Engineer: A lone phenylalanine sits among the acidic and aliphatic side chains of this site on an acyl carrier protein from Bacillota. The target sequence is: MTFDKLKAIIVEQFDVDEALVTPEADMQEDLGIDSLDVVDLIVIISEEFDIEIPDEAVDNIKTVGDIVAYIDSQQAE

The binder is a nanobody, and it starts as: DVQLVESGGGLVHPGGSLRLSCAASGRTSGLYTMGWFRQAPGKDREFVAAIRLINGRTYYADSVQGRFTISRDNDKNSVYLQMNSLKPEDTAVYYCAATKKLLKRYRAEKFAYWGRGTQVTVSS

Backbone model:
């Protein structure tokens, strides 16, 4: 559910191949989404999921699954 | 919805400069990318430059890299294209375009909102 919603956002915003978007996918190496792109994506994700993502969490994001894990941790509370 | 209005076009000699402006109005919230395309007579629209509104990062077509500069004024919902070292092949109608997507590739079909265009003519 979180992953499917996040995947749809990534595919729509960056026009990446849907088949490449897996939890293990590296944002930069596998999807071509560099660190500046991730910062912009986080702004969109924060609005869509109604959460705040601190700078420390952004710095630790490498894979799609890292973003999913953070979103899930904020919504379990 | 979103309205885009270009200005600043004109006639200039080769080597000259022009500055285009694009003002966005209407429901502009959620616009993530604005940019410029151009269309010469008998050709398809081609990408010129884009700017991401979240962070100000800029992107340029190879043909204009180093000569054109895109910038923004967040206070006025305006985007600018400074065109230097103009060449006859830069002659075209220049269109402002905007989208609510971040994008990695700047193709015209990915932009939802368009201005009416402003003519730029580079001639002796």
């Amino acid at each position: 559910m979180t992953f499917d919603k996040l995947k749809a956002i990534i595919v729509e915003q960056f026009d990446v191949d849907e088949a490449l978007v897996t939890p293990e996918a590296d944002m930069q190496e596998d999807l071509g989404i560099d660190s500046l792109d991730v910062v912009d994506l986080i702004v969109i994700i924060s609005e869509e999921f109604d959460i705040e993502i601190p700078d420390e969490a952004v710095d630790n994001i490498k894979t799609v699954g890292d973003i999913v894990a953070y979103i899930d941790s904020q919504q379990a509370e | 919805d979103v309205q885009l209005v270009e200005s600043g076009g004109g006639l200039v000699h080769p080597g000259g400069s022009l500055r285009l402006s694009c003002a966005a109005s209407g429901r502009t919230s959620g616009l993530y990318t604005m940019g410029w395309f151009r269309q010469a007579p008998g050709k398809d629209r081609e990408f010129v430059a884009a700017i991401r509104l979240i962070n100000g990062r800029t992107y340029y077509a190879d043909s204009v890299q180093g000569r054109f500069t895109i910038s923004r004024d967040n206070d006025k919902n305006s985007v600018y294209l400074q065109m230097n070292s103009l060449k006859p092949e830069d002659t075209a109608v220049y269109y402002c375009a905007a989208t609510k997507k971040l994008l990695k590739r700047y193709r015209a079909e990915k932009f939802a909102y368009w201005g009416r265009g402003t003519q730029v003519t580079v001639s002796s």

Analyst: That is target Phe14, which lies in a hydrophobic patch with Ile44, near Gln13 and the acids Asp15, Asp34, Asp37 and Asp40. The binder, numbered sequentially rather than by an antibody scheme, meets this surface with all three CDR loops. Every structure and outcome here is a computer prediction, with no laboratory measurement behind it.

Engineer: Were the binder to carry Lys100 to Arg and Arg107 to Leu, both in CDR3, how would it fare?

Analyst: Likely better than the starting design. Lys100 only grazes target Gln13, whereas Arg100 makes a backbone hydrogen bond with it. Leu107 gives up a salt bridge to target Asp15 and finds no lasting contact. The new bond may outweigh that loss, but neither substitution is tested alone. The pair becomes the parent sequence, the best design so far.

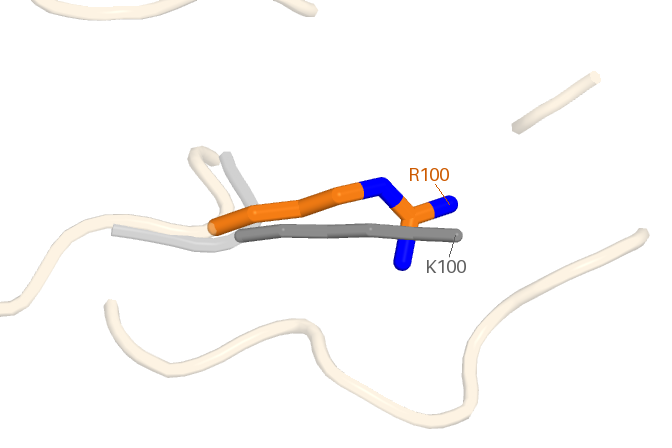
Lys100 to Arg, with no target residue near enough to draw; close-ups show the old side chain in gray, the new in orange and target residues in blue. Dashes in these pictures mark polar contacts in a single prediction; only those that persist from model to model count as bonds in the text.

Engineer: Compare the parent sequence with a variant taking Tyr32 to Leu in CDR1. Which binds more tightly?

Analyst: The parent sequence, by prediction. Binder Tyr32 rests against target Gln13 and Ile44, while leucine keeps only Ile44. The broad ring probably spans the two better than a shorter, branched side chain can.

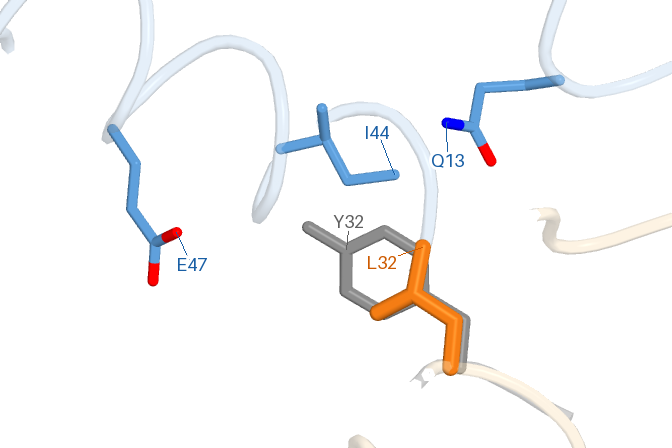
Tyr32 to Leu, with target Gln13, Ile44 and Glu47.

Engineer: True or false: Arg57 to Phe in CDR2, together with Leu103 to Trp in CDR3, strengthens binding.

Analyst: False; predicted binding is far weaker. In the parent sequence, Arg57 lies against target Leu36, and Leu103 pairs backbone to backbone with target Gln13. The variant has no reliable placement on the target. Either aromatic ring might be hard to accommodate, and their effects cannot be separated.

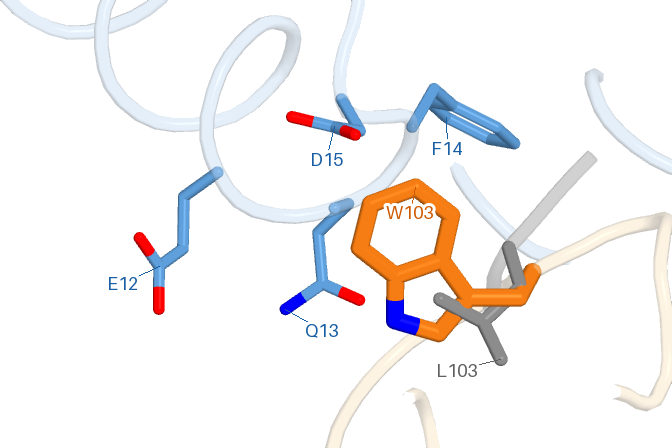
Leu103 to Trp, with target Glu12, Gln13, Phe14 and Asp15.

Engineer: Which direction does binding move with Arg52 to Ala in CDR2?

Analyst: Steeply downward, in the prediction. Binder Arg52 forms salt bridges with target Asp37 and Asp40, which sit a helical turn apart. Alanine has neither the reach nor the charge to join them, which may be why no convincing complex emerges.

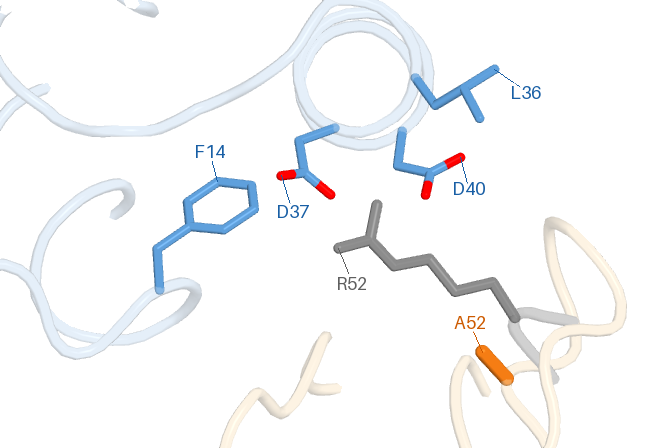
Arg52 to Ala, with target Phe14, Leu36, Asp37 and Asp40.

Engineer: Does binding survive Leu102 to Tyr in CDR3 intact?

Analyst: No, it is expected to weaken greatly. Binder Leu102 nestles among target Gln13, Phe14, Asp40 and Ile44, with backbone hydrogen bonds to Gln13. With tyrosine the binding geometry becomes uncertain. I infer that a long, flat ring with a polar tip suits this space poorly.

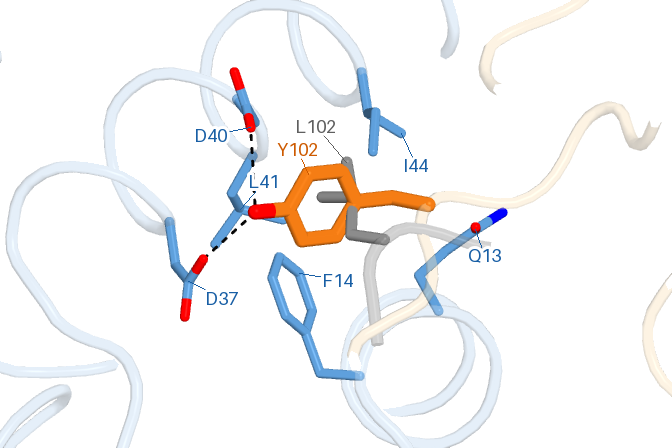
Leu102 to Tyr, with target Gln13, Phe14, Asp37, Asp40, Leu41 and Ile44.

Engineer: How would the binder fare with Lys104 to Ala, also in CDR3?

Analyst: Likely far worse than the parent sequence. Binder Lys104 lies against target Phe14, hydrogen-bonds to the backbone of target Gly32 and forms a salt bridge with target Asp37. The alanine variant cannot be placed with confidence. It loses both the charged tip and the hydrocarbon stem, so this result alone cannot say which matters.

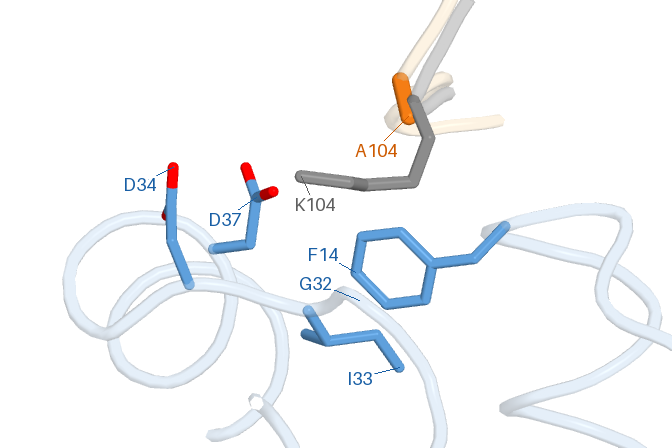
Lys104 to Ala, with target Phe14, Gly32, Ile33, Asp34 and Asp37.

Engineer: Which binds more tightly, the Leu102 to Ala variant or the parent sequence?

Analyst: The parent sequence, by a wide predicted margin. No dependable pose remains to replace leucine's contacts with target Gln13, Phe14, Asp40 and Ile44. Alanine could in principle make the same backbone bonds, so the side chain presumably matters, filling the space and holding the loop in position.

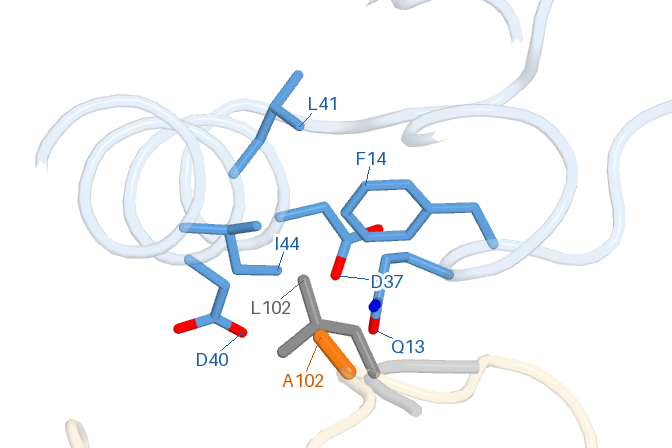
Leu102 to Ala, with target Gln13, Phe14, Asp37, Asp40, Leu41 and Ile44.

Engineer: True or false: combining Tyr32 to Gly with Lys104 to Leu improves binding.

Analyst: False; computed binding gets weaker. Glycine at binder position 32 loses the ring's contacts with target Gln13 and Ile44. Leu104 keeps target Phe14 but drops lysine's polar bonds, and binder Arg100 loses its hydrogen bond to Gln13. With two substitutions at once, this variant cannot assign the cost to either.

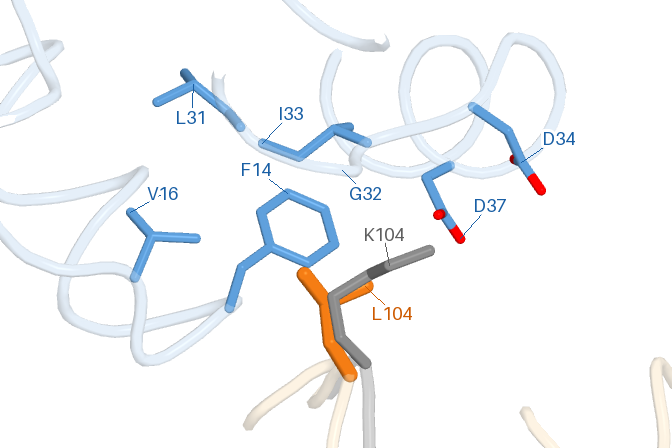
Lys104 to Leu, with target Phe14, Val16, Leu31, Gly32, Ile33, Asp34 and Asp37.

Engineer: Which way does binding go with Leu102 to Ile?

Analyst: Downward, as modelled. Isoleucine touches the same target residues and keeps one backbone hydrogen bond with Gln13, but the bond joining the two backbones disappears. The side chains are isomers, so shape is the likely cause: branching closer to the main chain may nudge the loop out of alignment.

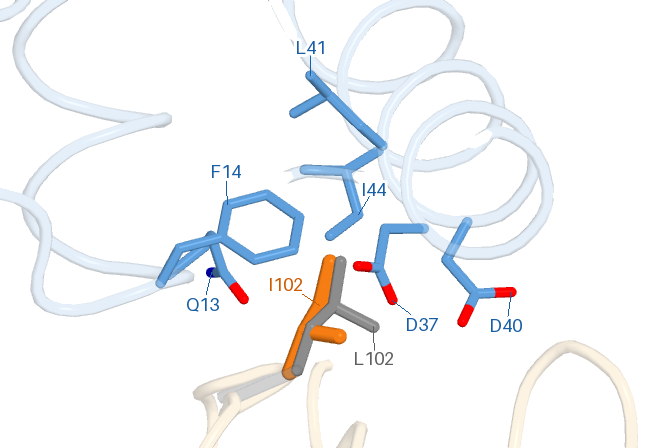
Leu102 to Ile, with target Gln13, Phe14, Asp37, Asp40, Leu41 and Ile44.

Engineer: Does binding come through Tyr32 to Ser intact?

Analyst: No, it is predicted to fall sharply. Where tyrosine covers target Gln13 and Ile44, the serine variant has no settled pose. Serine offers a hydroxyl without the ring, which suggests that the ring's packing surface is what counts.

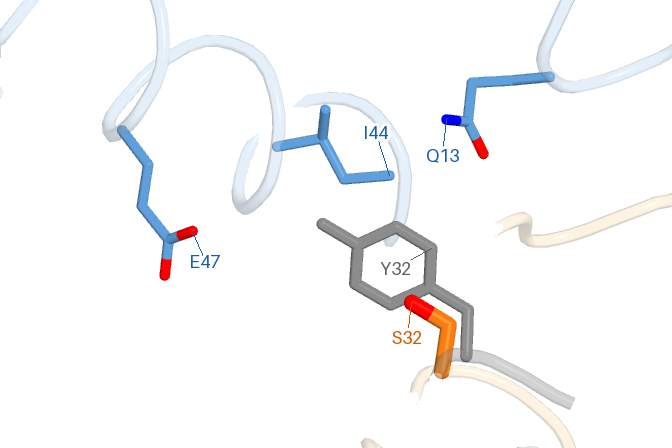
Tyr32 to Ser, with target Gln13, Ile44 and Glu47.

Engineer: Were the binder to carry Leu102 to Met, how would it do?

Analyst: Likely far worse than the parent sequence. Leucine's snug fit by target Phe14 and Ile44 gives way to a complex too uncertain to read. Methionine is hydrophobic and similar in volume, but unbranched and flexible. Taken with tyrosine, alanine and isoleucine, it points to a need for leucine's particular shape.

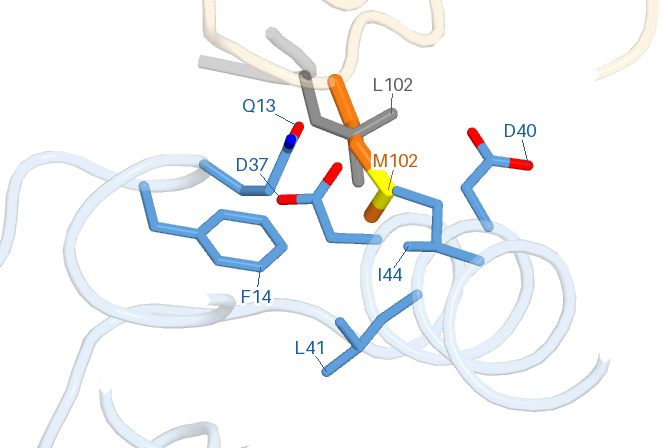
Leu102 to Met, with target Gln13, Phe14, Asp37, Asp40, Leu41 and Ile44.

Engineer: Compare Lys104 to Leu on its own with the parent sequence. Which binds more tightly?

Analyst: The variant is predicted to, and it becomes the parent sequence. Leucine stays against target Phe14 while giving up the bonds to target Gly32 and Asp37. Since alanine fares so poorly here, hydrophobic bulk seems more valuable than charge. This also implicates Tyr32 to Gly as the costly half of the earlier pair.

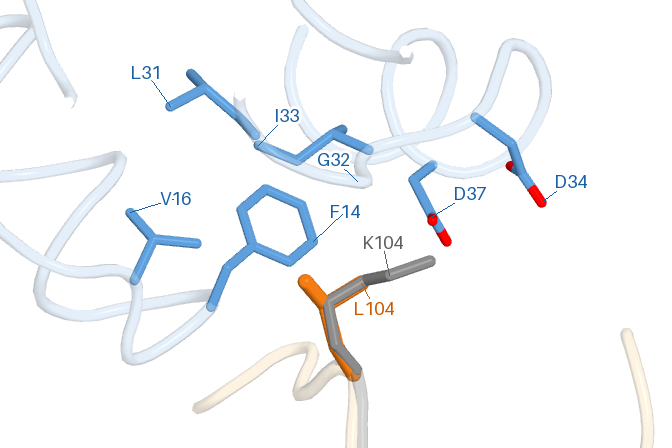
Lys104 to Leu, with target Phe14, Val16, Leu31, Gly32, Ile33, Asp34 and Asp37.

Engineer: True or false: Arg57 to Glu with Leu104 to Ser tightens binding.

Analyst: False; it is expected to be much weaker, with no trustworthy pose. In the current parent sequence, Arg57 forms salt bridges with target Asp34 and Asp37 and touches Leu36. Glutamate would bring a negative charge to those acids, while serine would remove leucine's cover from target Phe14. Either could explain the drop.

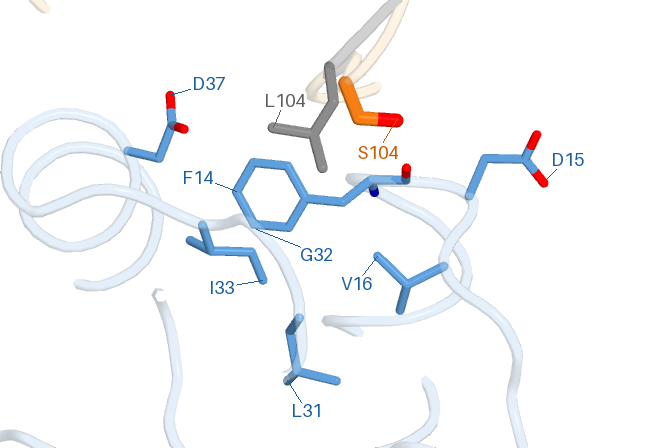
Leu104 to Ser, overlaid on the earlier design's pose, with target Phe14, Asp15, Val16, Leu31, Gly32, Ile33 and Asp37.

Engineer: Where does binding move with Arg105 to Tyr in CDR3?

Analyst: Far downward, by prediction. Binder Arg105 has a salt bridge to target Asp15, and the tyrosine variant finds no clear docking position. Positive charge suits this acidic surface, but the ring might also disturb the loop, so that one contact need not explain so large a loss.

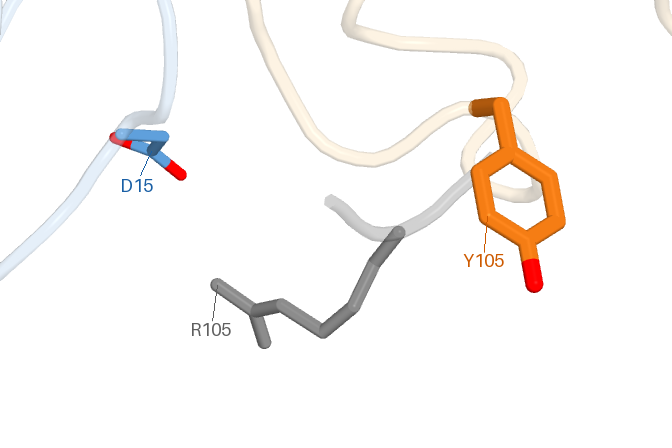
Arg105 to Tyr, overlaid on the earlier design's pose, with target Asp15.

Engineer: Does binding survive Asn55 to Ser in CDR2?

Analyst: Yes, and it is predicted to improve, making this the parent sequence. Asparagine touches and hydrogen-bonds to target Asp40; serine keeps a hydrogen bond and adds another involving the backbone. Binder Ile54 also gains contact with target Ile44, so the smaller residue may let the loop settle closer. Arg105 loses its bridge to target Asp15, which is evidently dispensable in this design.

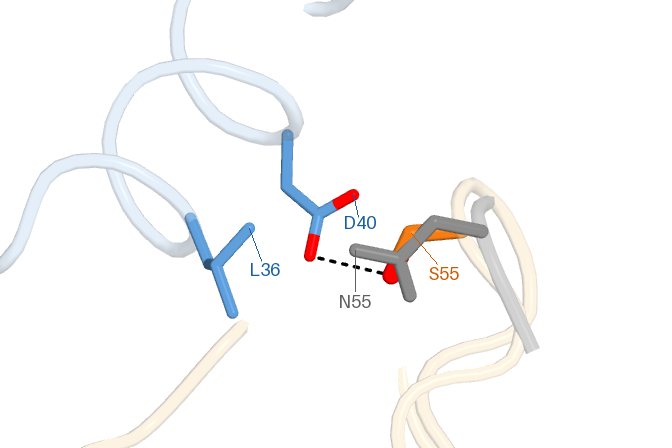
Asn55 to Ser, with target Leu36 and Asp40.

Engineer: How would the binder fare with Arg52 to Met?

Analyst: Likely far worse than the parent sequence. The salt bridges to target Asp37 and Asp40 are no longer possible, and no credible arrangement emerges. Methionine keeps much of arginine's length yet fares as poorly as alanine, which suggests that the charged, hydrogen-bonding tip is what matters.

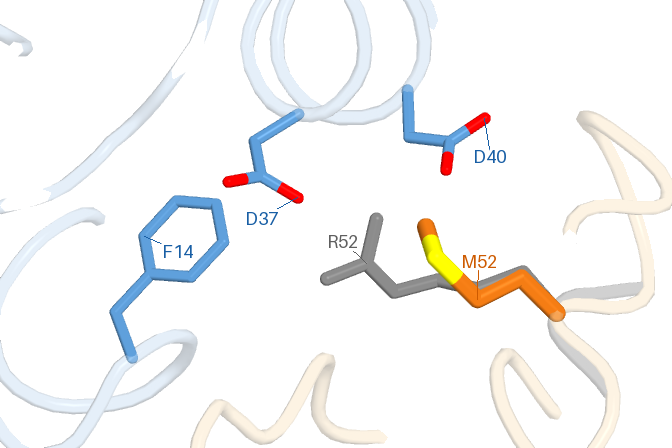
Arg52 to Met, overlaid on the earlier design's pose, with target Phe14, Asp37 and Asp40.

Engineer: Compare Tyr32 to Leu, made in the present background, with the parent sequence. Which holds on more tightly?

Analyst: The parent sequence, and the predicted gap is large. Leucine only brushes target Gln13 and Ile44. Binder Ile54 also loses target Asp40 and Ile44, and Arg100 loses its bond to Gln13. The tyrosine appears to support neighbouring loops as well as making its own contacts.

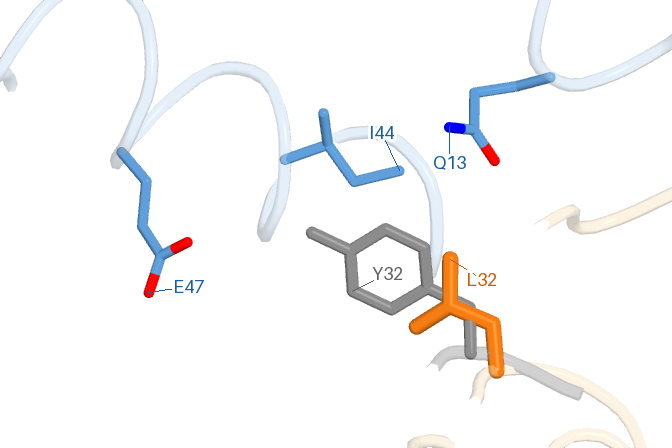
Tyr32 to Leu, with target Gln13, Ile44 and Glu47.

Engineer: Which design is best overall?

Analyst: The one carrying Asn55 to Ser, Lys100 to Arg, Lys104 to Leu and Arg107 to Leu. It is predicted to bind far better than the start, with a confidently modelled interface. Its sequence is: DVQLVESGGGLVHPGGSLRLSCAASGRTSGLYTMGWFRQAPGKDREFVAAIRLISGRTYYADSVQGRFTISRDNDKNSVYLQMNSLKPEDTAVYYCAATRKLLLRYLAEKFAYWGRGTQVTVSS

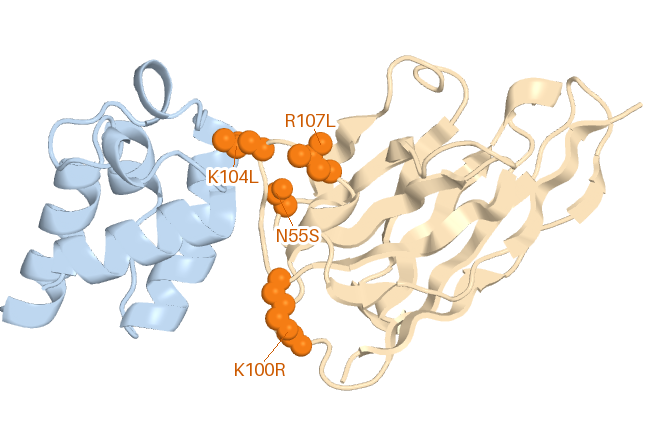
The whole final complex, with the target pale blue, the binder pale orange and side chains that differ from the start as orange spheres.

Engineer: What does this target want from a binder?

Analyst: The predictions favor a closely fitted hydrophobic centre with well-placed charges around it. On the binder, that means Leu102 among target Phe14, Leu41 and Ile44, Leu104 against Phe14, and the Tyr32 ring across Gln13 and Ile44. Binder residues 100, 102 and 103 secure target Gln13 through backbone hydrogen bonds.

For the target's acids, they favor Arg52 bridging Asp37 and Asp40, with a small polar Ser55 beside Asp40. Arg57 faces Asp34 and Asp37, though it is never changed alone. Lys110 pairs with Asp15, and arginine is preferred to tyrosine at binder position 105.

They disfavor removing the charge at 52, losing the ring at 32, shrinking 104 to alanine, and even conservative substitutions at 102. Acidic as this target is, a salt bridge can be worth trading for hydrophobic packing beside its Phe14.